# Fitting a minibinder to a sigma-70 region 4 protein

A surface that mixes hydrophobic side chains with arginines poses a double problem: a binder must cover the former while leaving the latter paired or solvated. The target here is an RNA polymerase sigma-70 region 4 domain-containing protein from Planctomycetaceae. All structures and binding outcomes below are computed, not measured.

Target sequence: MNIESISTTLIQRASQGDRAASNRLMELSAWLLHRMTNRIVYNKEDVEDVVQEALAAVFKIISNSELRLKHGRHSYIKLLKTCLRNIAANHIRKKQIHSPGGTDNLIHIHNLIDENIETVEEKRDIAEGVIEFAGLTDQEKQVLRLIFLSGKSTREISAELDKTAANIRQIQSRALRKIRDLLGEDL

Starting binder: MSKMSKEEMKKYAEELFKKGKTDEEVLQKLYEAQDEAEEQFEGEELMEARTFFFFLALYELIKNR

The two are predicted to dock like this:
Amino acid sequence: MNIESISTTLIQRASQGDRAASNRLMELSAWLLHRMTNRIVYNKEDVEDVVQEALAAVFKIISNSELRLKHGRHSYIKLLKTCLRNIAANHIRKKQIHSPGGTDNLIHIHNLIDENIETVEEKRDIAEGVIEFAGLTDQEKQVLRLIFLSGKSTREISAELDKTAANIRQIQSRALRKIRDLLGEDL
Amino acid sequence: MSKMSKEEMKKYAEELFKKGKTDEEVLQKLYEAQDEAEEQFEGEELMEARTFFFFLALYELIKNR
């Protein structure tokens, strides 16, 4: 299974001028960058600065056909991590000029951002972002989160939602098809 | 013995989902995998398996379109 295929479809549609796909990609990218940055940058104001700068770098590449071709072999997640790693390193370096001991922070950033490996936590973050930003109803989001992103049994989920397993499966099916239609190709 | 490791569960699911040729078949395979994962795992391990199924199901639904 290749999570990159789902994200690459959004990138293709956004680069072709699909405004709905572009908005979804922006929301997803900002969500993912925020969660990644919170793991490596501790100051809240710095987190927001890093995220905004990394997001701008990502969209500059996605929006520019020459830059996109240069980076086109990168997975979406690798692109996010590359931009984040570069921006966070620059941000920390600027602060090192004004505070001692900053070299340890650069080593920390390098060790935490591995462009070539997706962790279980990152995969879960991607799933959360897709569910949040696919245009689902609140009920559909709740059902998908409980089914795919919790450790609850079918009985627990059925009791929590006060719905039969069959009803829950119907909602799941509709929601997954909506996500498929958003992420799928229009050929 | 019917117990599976996490890696065995992932392999089982990958082979199972490939057999779905229509949306309805993929979703039925998803239900099968979810039931099996609930038999094998609890808590964090169950969550990890079901998160993996999210991506497998979407991949097959997109591919079969």

Each variant is made from, and compared with, the best design so far, called the incumbent. Residues numbered above 65 belong to the target; lower numbers are the binder's unless stated otherwise.

## 1. L58F

By the model's reckoning, L58F binds far more weakly than the incumbent. In helix 3, L58 rests against the target's I6, L176 and I179. The variant cannot be placed reliably, perhaps because a rigid ring does not fit there.

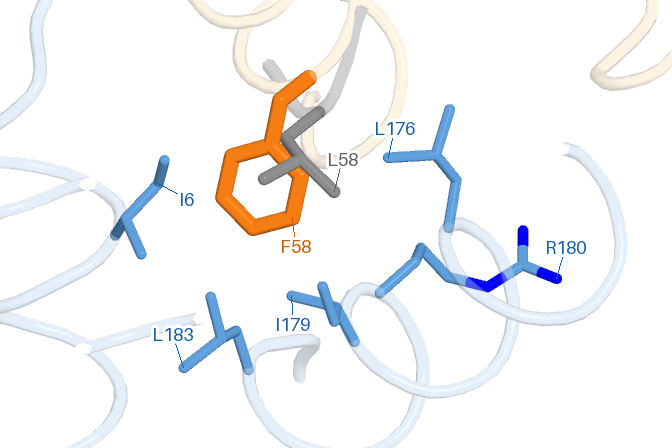
L58F overlaid on the earlier pose near target I6, L176 and I179, with the old side chain gray, the new orange and the target blue. Throughout, dashed lines are the polar contacts of just the one model drawn; the text follows the consensus of the predictions, so the two can differ.

## 2. G43D

The predicted affinity of G43D trails the incumbent's by far. Loop residue G43 only grazes G151, and the variant has no dependable pose. The loop may need glycine's flexibility or small size.

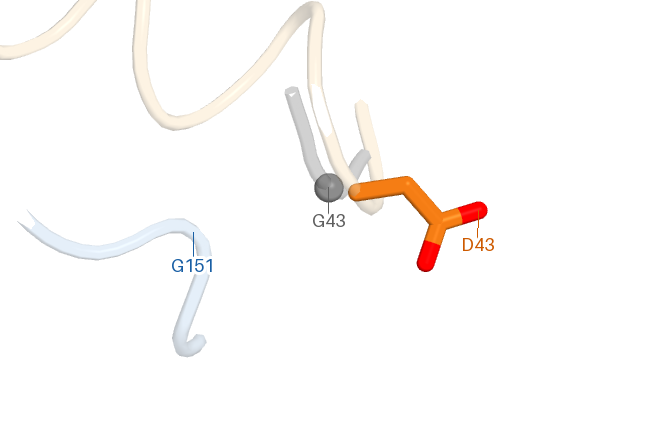
G43D overlaid on the earlier pose beside target G151.

## 3. L61T

With L61T, modelled binding comes out much weaker. L61, late in helix 3, lies against L176 and R180. Threonine is shorter, more polar and less suited to helices, which may explain why no convincing complex emerges.

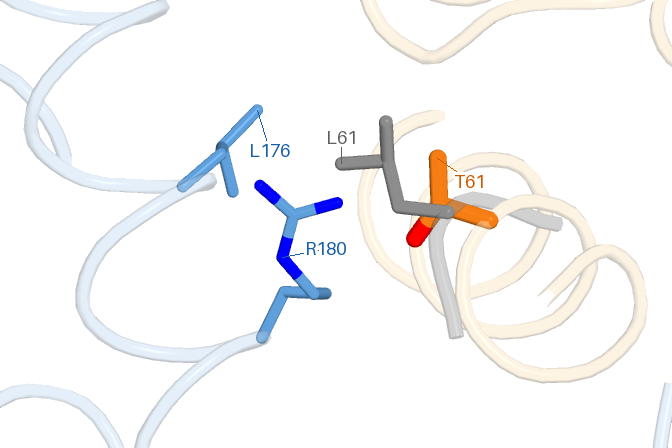
L61T overlaid on the earlier pose near target L176 and R180.

## 4. L27M/L61I

If the binder undergoes L27M/L61I, its complex is expected to form less readily. In helix 2, M27 keeps leucine's contact with S173 and adds L176, while I61 loses L176 and retains R180. Y31 also loses its hydrogen bond to S173. Neither substitution can be blamed separately.

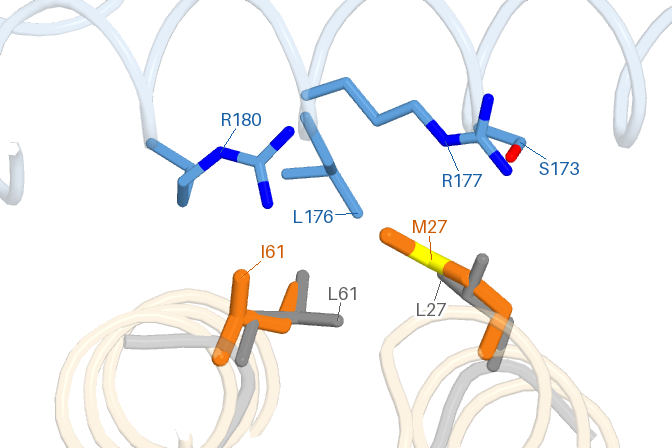
L27M/L61I with target S173, L176, R177 and R180.

## 5. L27F/E38D

L27F/E38D is predicted to outperform the incumbent. F27 extends leucine's reach from S173 to L176 and R177, plausibly covering more nonpolar surface. The shorter D38, also in helix 2, packs less against T154 but keeps the hydrogen bonds to its backbone and side chain. L46 gains contact with the target's G151–S153 loop. Credit cannot be divided, and both substitutions carry forward in the new incumbent.

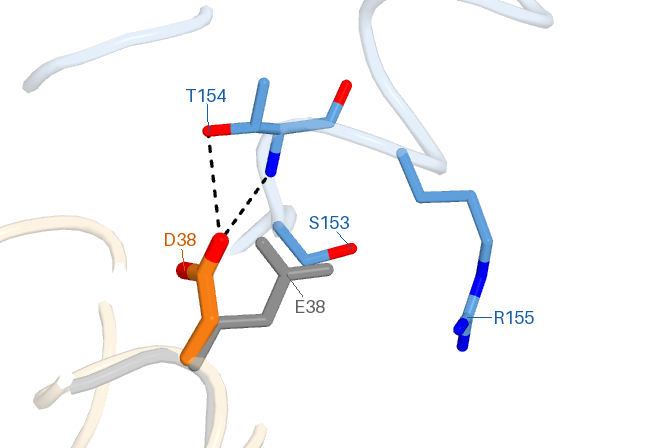
E38D with target S153, T154 and R155.

## 6. Y31F/D35Q

In the Y31F/D35Q variant, the computed interaction is weakened. F31 leans on R169 as tyrosine does, but neutral Q35 forfeits the salt bridge to that arginine. The lost charge pair in helix 2 is the likelier cause, though it is not isolated.

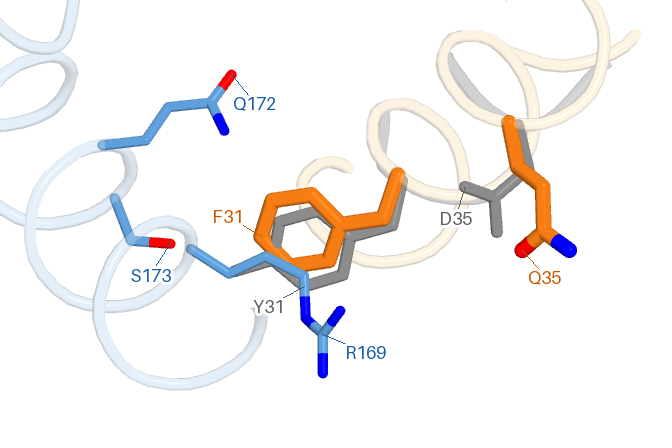
Y31F/D35Q with target R169, Q172 and S173.

## 7. F53L

The model rates F53L about as good a binder as the incumbent. Either side chain at this helix 3 position merely brushes F148, so the ring seems to contribute little. The incumbent keeps F53.

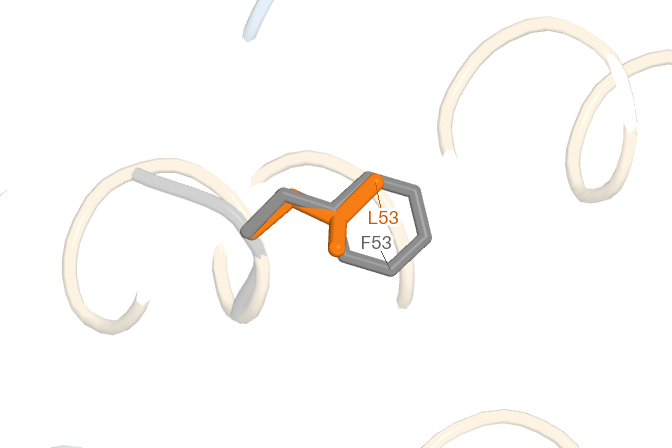
F53L with the old binder overlaid on the new pose and no target residue close enough to draw.

## 8. D38S

The computed affinity of D38S falls far below the incumbent's. Serine keeps neither the contact with S153 nor the hydrogen bonds to T154. The binder shifts, and D23 and E24 lose their salt bridges to R177. The carboxylate at 38 appears to help hold helix 2 in place.

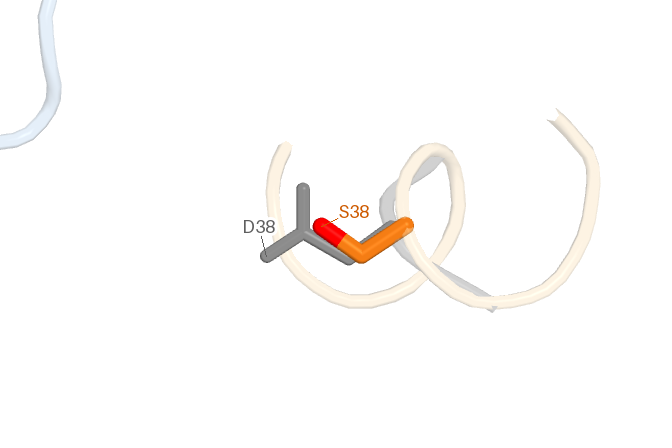
D38S with the old binder overlaid on the new pose and no target residue close enough to draw.

## 9. D38E/L56F

With D38E/L56F, predicted binding comes out weaker. E38 preserves the T154 hydrogen bonds, while position 56 in helix 3 has no lasting target contact before or after. L46 loses G151 and K152, hinting that the shorter acid lets it approach that loop, but F56 could also be responsible.

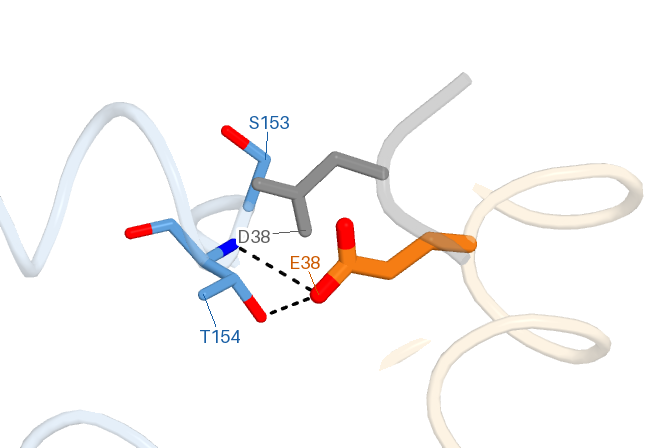
D38E with target S153 and T154.

## 10. D35Y

After D35Y, the complex is expected to form much less readily. Tyrosine trades the R169 salt bridge for contact with T154. The pose moves, and F54 loses V130 and I131. Together with variant 6, this suggests that R169 needs an acidic partner.

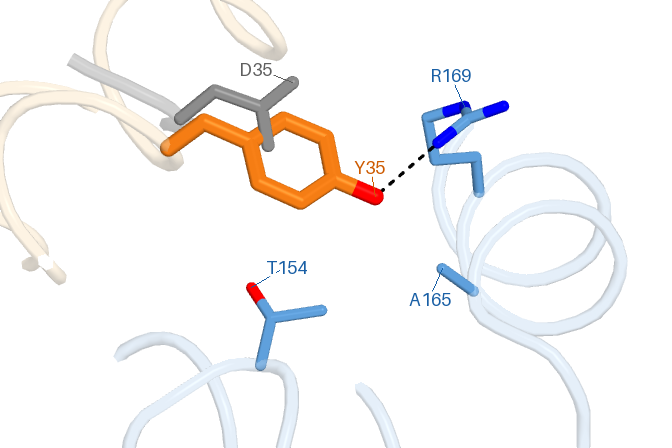
D35Y with target T154, A165 and R169.

## 11. T51S/L61I

Against T51S/L61I, the incumbent is predicted to be much the better binder. In helix 3, S51 keeps a hydrogen bond to the F148 backbone but loses the backbone-to-backbone bond and threonine's packing against K123, R124 and L149. I61 again loses L176. Both the missing methyl and the altered branching may matter.

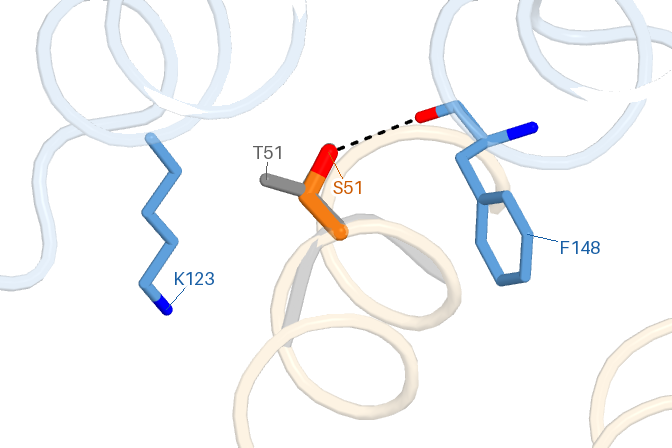
T51S near target K123 and F148, with the old binder overlaid on the new pose.

## 12. F27W

In the F27W variant, the modelled interaction is greatly weakened. Tryptophan touches S173, L176 and R177 just as phenylalanine does, but D23 and E24 lose their salt bridges to R177. The larger ring may push that arginine away from its partners.

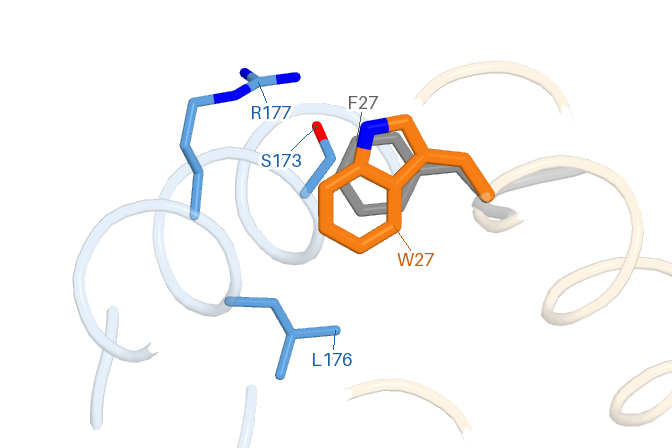
F27W with target S173, L176 and R177.

## 13. F55S

By the model's reckoning, F55S is a weaker binder. From helix 3, F55 covers the target's I3, K123, I126 and A127. Serine instead touches the target's N2 and hydrogen-bonds to its I3 backbone, apparently a poor exchange for hydrophobic burial.

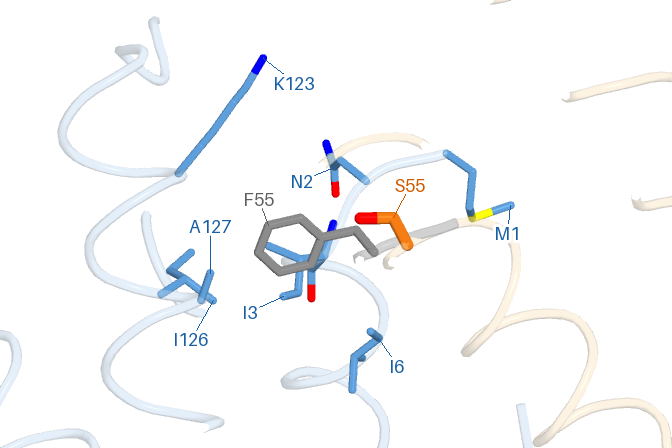
F55S with target N2, I3, K123, I126 and A127.

## 14. Q34M/F54L

The expected affinity of Q34M/F54L trails the incumbent's by a wide margin. In helix 2, M34 swaps glutamine's hydrogen bond to Q172 for contact with I147. In helix 3, F54 nests among A127, V130, I131, F148, L176 and I179, whereas leucine reaches only A127 and F148. An underfilled pocket is a plausible cause, but the lost hydrogen bond may contribute.

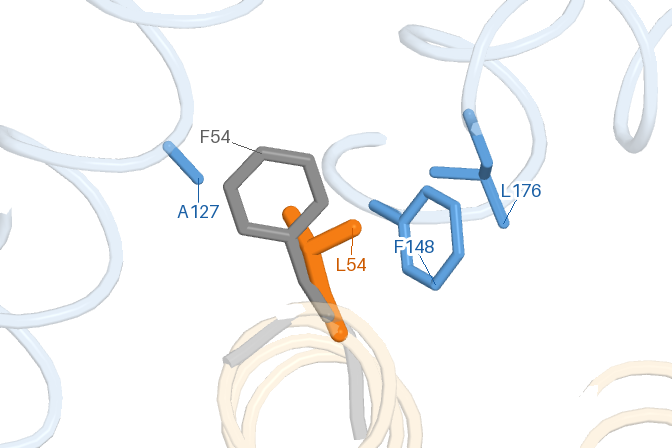
F54L near target A127, F148 and L176, with the old binder overlaid on the new pose.

## 15. L61W

With L61W, computed binding comes out far weaker. Tryptophan still touches L176 and R180 but lacks the backbone hydrogen bond that L61 makes with R180. The binder moves, parting E24 from R177 and Q34 from Q172, which suggests excess bulk.

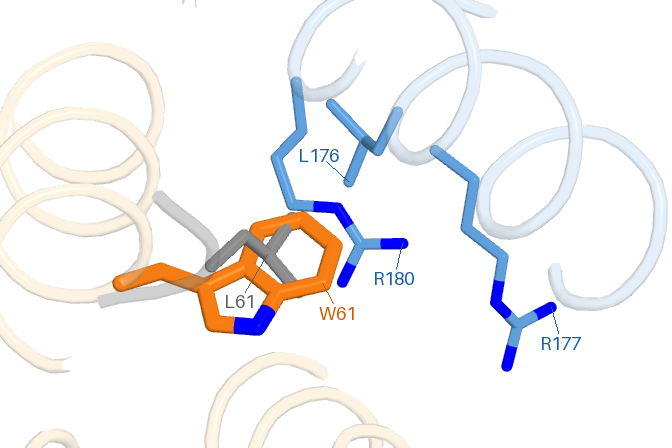
L61W near target L176, R177 and R180, with the old binder overlaid on the new pose.

## 16. L61F

With L61F, the complex is predicted to form far less readily. Phenylalanine likewise keeps L176 and R180 without the hydrogen bond, while L58 loses L176 and F54 loses I131. Since smaller, branched and aromatic replacements all fare worse, this position seems to select for leucine's shape.

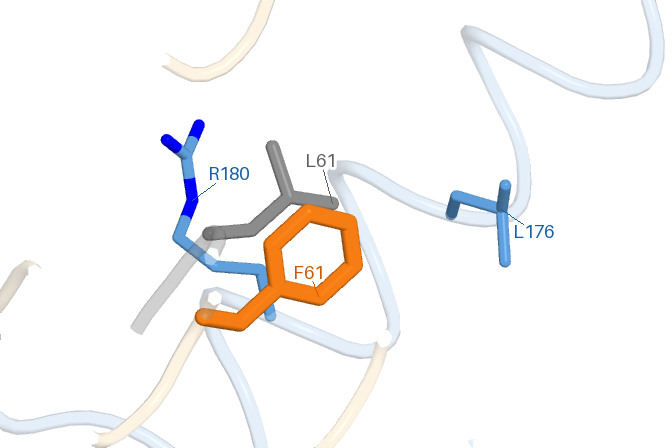
L61F with target L176 and R180.

## 17. E14K

E14K is expected to outperform the incumbent. E14, in helix 1, has no persistent target contact, whereas lysine forms a salt bridge with D114. F52 and L56 also gain contact with I113, and Y59 with L106. The charge reversal may draw this target segment against helix 3. E14K carries forward.

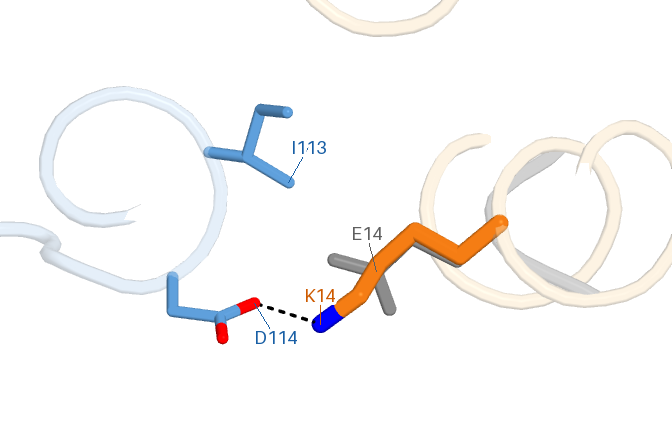
E14K near target I113 and D114, with the old binder overlaid on the new pose.

## The resulting design

The best design is E14K/L27F/E38D. It has a confidently modelled interface and is predicted to bind far better than the starting binder.

Final binder: MSKMSKEEMKKYAKELFKKGKTDEEVFQKLYEAQDEADEQFEGEELMEARTFFFFLALYELIKNR

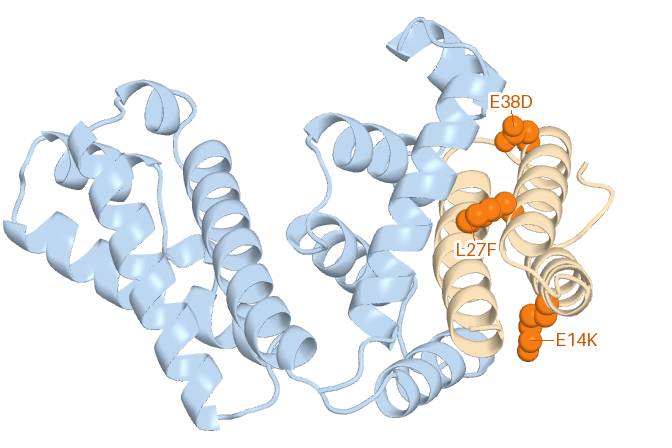
The final complex, with the target pale blue, the binder pale orange and the substituted side chains as orange spheres.

## What this target wants

The predictions favor a closely fitted hydrophobic face on helix 3: phenylalanine at 54 in the pocket around F148, another at 55 over I126 and A127, and leucines at 58 and 61 near L176 and R180. T51 ties this helix to the F148 backbone, although it and F54 are varied only alongside other substitutions. Position 53 tolerates leucine.

Around that face, they favor complementary polar groups: aspartate at 35 for R169, a carboxylate at 38 for T154, and lysine at 14 for D114. The best design also pairs F27 with D38 and keeps D23 and E24 against R177 and Q34 against Q172.

The predictions disfavor aromatic rings at 58 or 61, threonine at 61, tryptophan at 27, serine at 55, aspartate in place of G43, and removal of the acid at 35 or 38.